# Minibinder variants against a ribonuclease P protein

The binder covers a face of the ribonuclease P protein component from Sporomusaceae, where a short helix and several strands present aromatic and aliphatic side chains edged by lysines and arginines. Both the structures and the direction of each binding change come from computation, with no measurement to confirm them.

Target sequence: MHCFKKCEKLRKNQEFQAVYKEGRSLANRMLVLYVLPVEGTERKVGISVSKRLGCAVVRNRCKRLLKEAFRLNRNYLKTGVQLVFICRKPMVGSHYEAVADSFRHICRKSKVWQTGGEES

Starting binder, 69 residues: QNRFYLKDVKVEGYRVFPAEVDEKDEYYIVQKLNSGSPKPDIVEIPKEEVYKAKSKEELLKLIKKYYKQ

The two are predicted to dock like this:
Amino acid sequence: MHCFKKCEKLRKNQEFQAVYKEGRSLANRMLVLYVLPVEGTERKVGISVSKRLGCAVVRNRCKRLLKEAFRLNRNYLKTGVQLVFICRKPMVGSHYEAVADSFRHICRKSKVWQTGGEES
Amino acid sequence: QNRFYLKDVKVEGYRVFPAEVDEKDEYYIVQKLNSGSPKPDIVEIPKEEVYKAKSKEELLKLIKKYYKQ
């Protein structure tokens, strides 16, 4: 499917802080997820990796793996939300398939997985 | 004896909630709120340590200890 959905990223600290403060929270083994419902069909996503996780090379790899998991699954996720994904220590050194499984798992548990979502 | 730490709570600029994935993951997640830092500064504290905190003040001391590490 062609590029019909644009990537909507949380960019401002104030946006992240609002999600941390007011969003629902859930964790699984590899990830923390905050979900903040918003009006309309807007969806913004932030991926965050603490400096406590490791050096820049390690952190950048974790970010890339999560960005890829989101990109490949974005059409299965609900709109009308702001999401922040945060890596936990066990994600360090994991292969993409494990990260993707964890990503889908936390999305389902947090009720942001949309059954019958559009394919893009 | 763990009644006031059962769910997602806010304590003096920190948000505290359990990482309830399985028996092996016995941690509370702590998120620092409105710190002036743009990054998501979290720490993970073993539930065993959280349960030893018998007051809000003891919990705050424990949280701050983990952020200093």

Replacements are always in the binder, and each mutant is built on and compared with the best design so far, initially the starting binder.

1. R15→L + V21→Q + Q31→M gives a large predicted loss. On the second strand, R15 hydrogen-bonds to target S25 and the backbone of Y20 and G23; leucine only packs against target Y34. On the third strand, methionine adds contact with target I86 but drops Q31's hydrogen bond to Y34. Loop position 21 also leaves target N28. The missing hydrogen bonds may account for the result.

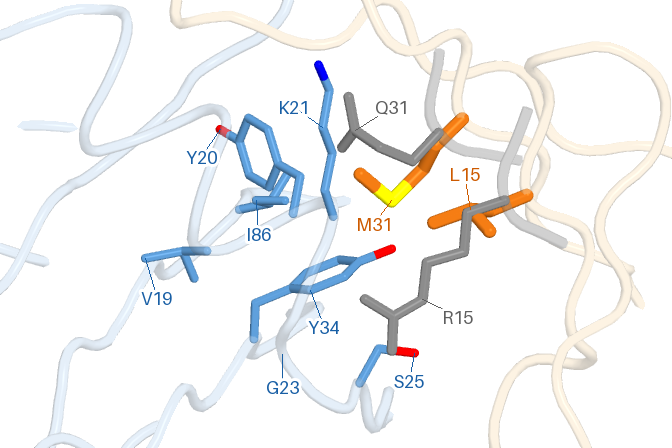
R15→L and Q31→M near target Y20, G23, S25 and Y34, with old side chains gray, new ones orange and target residues blue. In every panel, a dashed line is a polar contact in that particular model; the discussion ignores those that don't recur across predictions.

2. D41→E + I42→V is far inferior by the score. Valine still rests on target I86 from the fourth strand, but the longer glutamate loses the salt bridge from loop residue D41 to target R52. Binder D25 also loses its bridge to target R88. Keeping the charge seems insufficient when its reach changes.

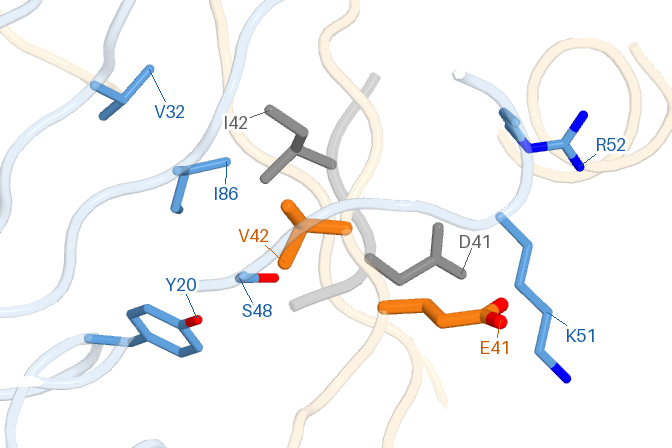
D41→E and I42→V with target V32, S48, R52 and I86.

3. With A19→I + Q31→E, the predicted loss is large. Loop residue A19 only grazes target A27 and R88, while Q31 lies against target Y20 and Y34. A charge beside those rings could be costly, but the mutant cannot be placed reliably on the target, so this remains conjecture.

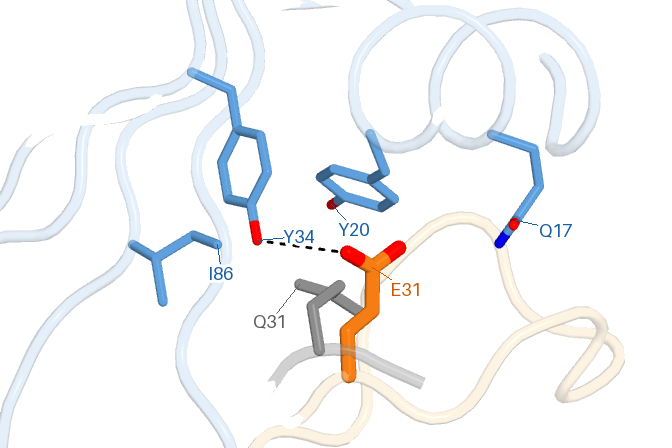
Q31→E with target Q17, Y20, Y34 and I86.

4. K39→A + E44→R + Y66→V proves far inferior by the score. On the fourth strand, E44's salt bridge to target R88 gives way to two neighbouring positive charges, a plausible cause. Loop alanine 39 just brushes target S48, V49 and S50, and helix position 66 loses its faint contact with target R52.

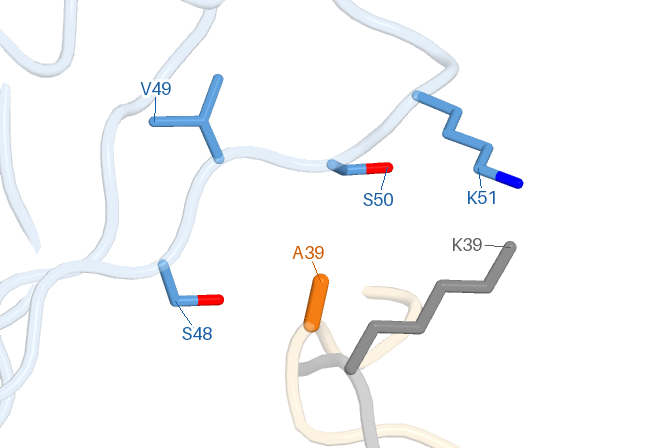
K39→A beside target S48, V49, S50 and K51.

5. A predicted loss follows from N34→D + V43→E. Loop position 34 loses its backbone hydrogen bond to target Q17. On the fourth strand, glutamate keeps V43's packing against target R52 and adds a salt bridge, which apparently does not compensate for contacts lost elsewhere.

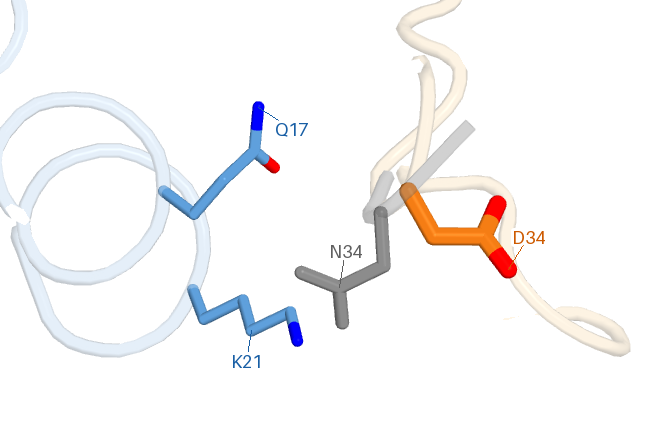
N34→D with target Q17 and K21.

6. E20→L + Y27→L + I42→L brings a large predicted loss. Loop leucine 20 gains backbone hydrogen bonds to target A27 and R29, and strand position 27 remains marginal. Leucine 42 trades packing on target I86 for a backbone hydrogen bond to R52, while binder D25 loses target R88. The lost contacts may outweigh the new ones.

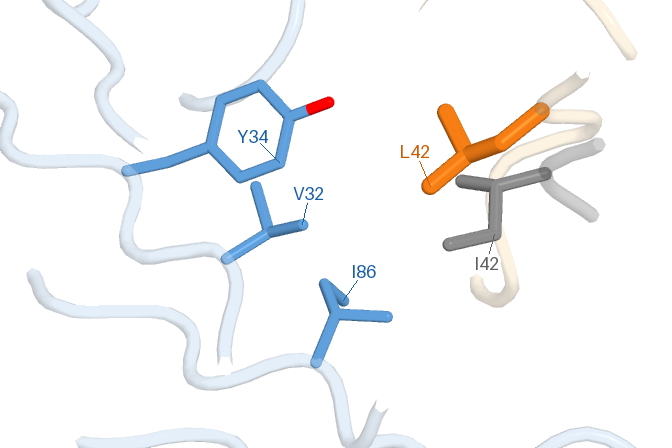
I42→L with target V32, Y34 and I86.

7. I29→V + Q69→L is inferior by the score, by a wide margin. I29 normally packs from the third strand against target V32 and R88, and the terminal Q69 bonds through its backbone to target R52. Valine might underfill its site, but the modelled complex is too uncertain to show this.

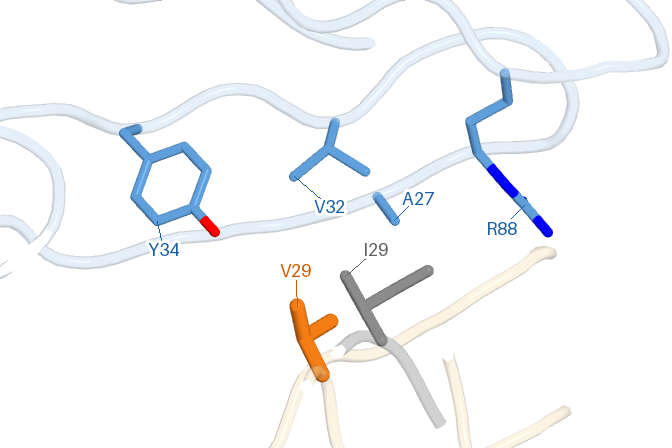
I29→V with target A27, V32, Y34 and R88.

8. For P38→N + P40→M + V43→W, the result is a large predicted loss. Loop asparagine 38 adds backbone hydrogen bonds to target N13 and Y20, and tryptophan keeps contact with target R52. However, methionine loses P40's contact with target S48, and binder Q31 and L33 come away from target Y20. The added bulk may keep the loop from settling.

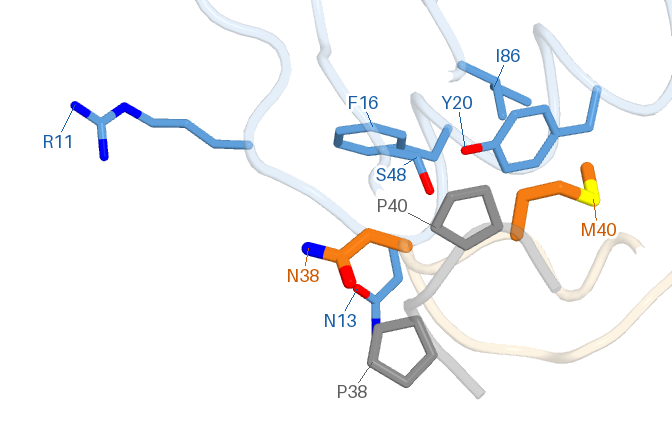
P38→N and P40→M with target N13, F16, Y20, S48 and I86.

9. E20→D + Y27→D + I29→F comes out far inferior by the score. The aspartates form salt bridges to target K109 and R88, respectively, and phenylalanine packs on target V32 and I86 instead of V32 and R88. The binder shifts, possibly to accommodate the ring, and its D8 and K10 lose their hydrogen bonds to target S25 and K21.

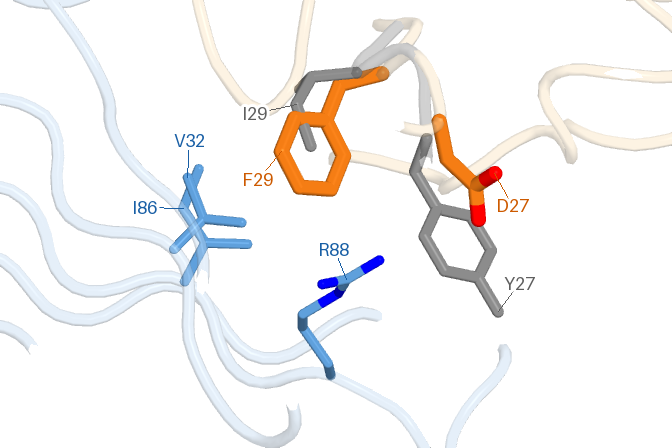
I29→F and Y27→D with target V32, I86 and R88, the old binder overlaid on the new pose.

10. K10→R + K39→Q + E44→N produces a large predicted loss. On the first strand, arginine keeps K10's hydrogen bond to the target K21 backbone but loses the packing there and the salt bridge to target E22. Asparagine reduces the bridge with target R88 to a hydrogen bond, and glutamine 39 makes only glancing contacts. Giving up two ion pairs probably contributes.

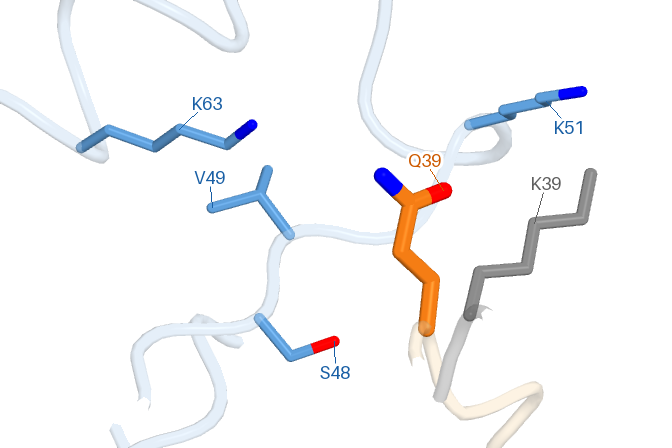
K39→Q with target S48, V49, K51 and K63.

11. L33→I + P38→G + P40→A yields a predicted gain and becomes the best design so far. Isoleucine preserves the packing on target Y20 and K21. Glycine replaces proline's packing on target N13 with backbone hydrogen bonds to N13 and Y20. Alanine stays against target I86 and bonds through its backbone to S48. Removing prolines frees backbone NH groups, but mutant 8 also did that, so small size may matter too. No single replacement can be credited.

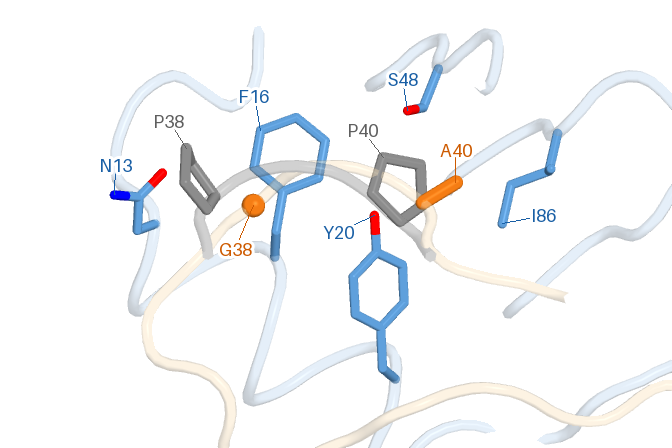
P38→G and P40→A with target N13, F16, Y20, S48 and I86.

12. F17→N + I33→G + E44→A is far inferior by the score. Asparagine loses all of F17's packing from the second strand onto target S25, L26, V32 and Y34, and glycine abandons target Y20 and K21. Alanine touches target R88 but cannot form a salt bridge. The binder shifts, consistent with losing two hydrophobic anchors.

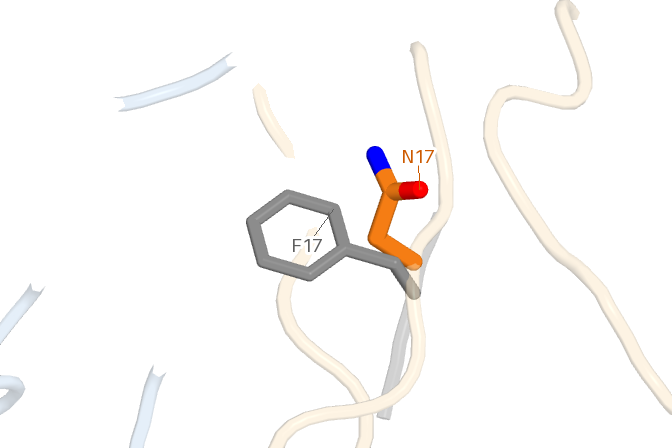
F17→N, with the old binder overlaid on the new pose and no target residue near enough to draw.

13. A large predicted loss comes with F17→V + I29→V + S35→P. Valine 17 reaches target A27 but not Y34, valine 29 loses target V32, and proline removes loop residue S35's hydrogen bond to target Q17. Binder D8, K10 and R15 each lose a hydrogen bond, suggesting that the smaller side chains seat the sheet differently.

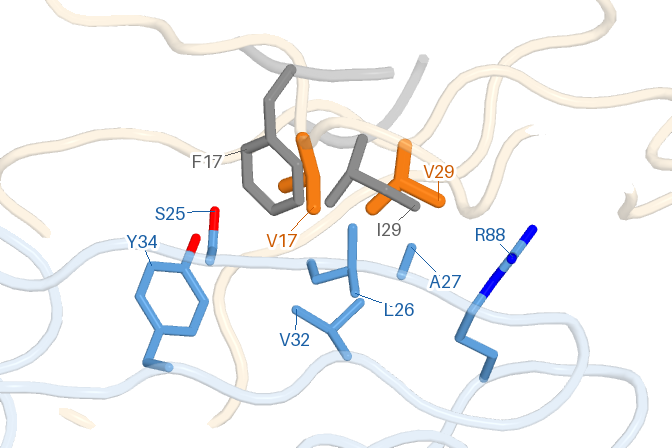
F17→V and I29→V with target S25, L26, A27, V32, Y34 and R88.

14. E20→D + E48→S is superior by the score and is carried forward as the best design so far. Binder position 20 only skims target A27 with either acid, and position 48, in the binder's first helix, has no stable target contact before or after. Binder I29 gains packing on target A27, but the contacts do not really explain the outcome.

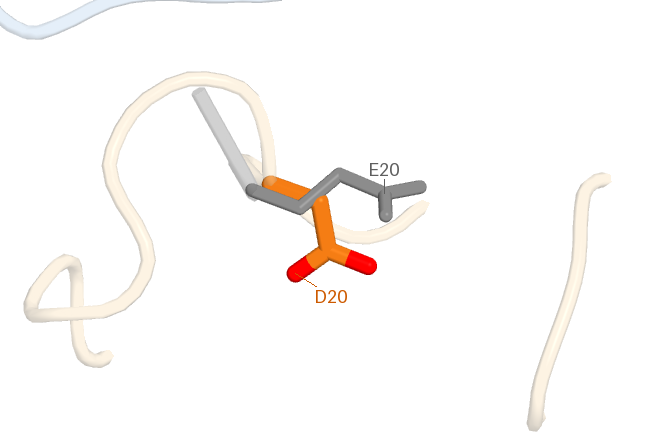
E20→D, with no target residue near enough to draw.

15. Q31→H + I42→Y + E44→D results in a large predicted loss. Histidine preserves the contacts with target Y20 and Y34, aspartate keeps the bridge to target R88, and tyrosine adds contacts with target R52 and R88. Binder V21, however, leaves target A27 and N28, and binder D25 loses target R88. Rearrangement around that arginine is a possible cause.

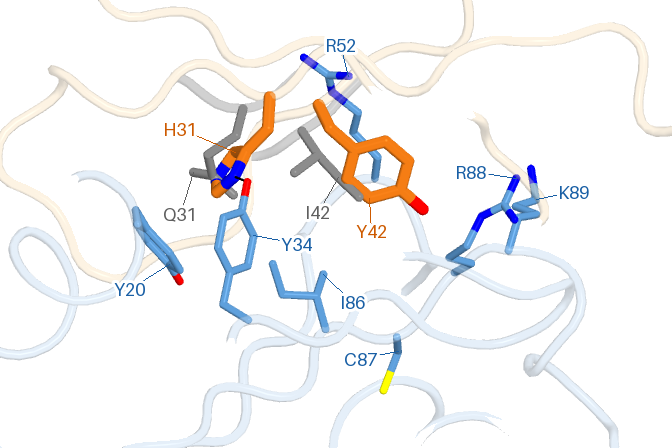
I42→Y and Q31→H with target Y20, Y34, R52, I86 and R88.

16. S35→N + K39→G is inferior by the score. Glycine removes a positive charge close to target K51, but asparagine loses serine's hydrogen bond to target Q17. Binder V21 and I29 also lose contacts with target A27, which may outweigh any relief of repulsion.

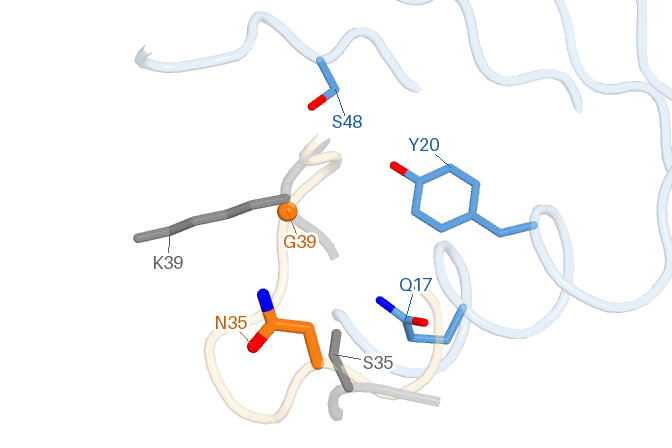
S35→N and K39→G with target Q17, Y20 and S48.

The best design overall is mutant 14, carrying E20→D + L33→I + P38→G + P40→A + E48→S. It is superior to the starting binder by the score, and its interface is predicted with confidence.

Final binder: QNRFYLKDVKVEGYRVFPADVDEKDEYYIVQKINSGSGKADIVEIPKSEVYKAKSKEELLKLIKKYYKQ

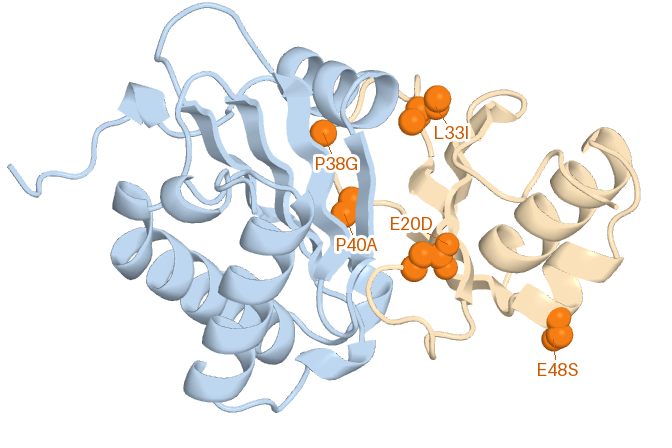
The final complex, with the target pale blue, the binder pale orange and side chains differing from the start as orange spheres.

The predictions favor the following features, although replacements were always tested in groups and their individual roles are inferred. At the hydrophobic centre, binder F17 and I29 cover target V32 and its neighbours, I33 lies on target Y20 and K21, and I42 on target I86. Binder Q31 supplies a neutral hydrogen-bonding side chain at target Y34, while R15, D8 and K10 bond along the target stretch from Y20 to S25.

At the basic rim, the predictions favor acids of suitable reach: binder D41 for target R52, and D25 and E44 for target R88. In the binder loop, they favor small residues at 38 and 40, with backbone bonds to target N13, Y20 and S48, and S35 facing target Q17. They disfavor shrinking the hydrophobic anchors, adding bulk at 29 or 40, placing a positive charge beside target R88, and gaining new salt bridges at the expense of established contacts.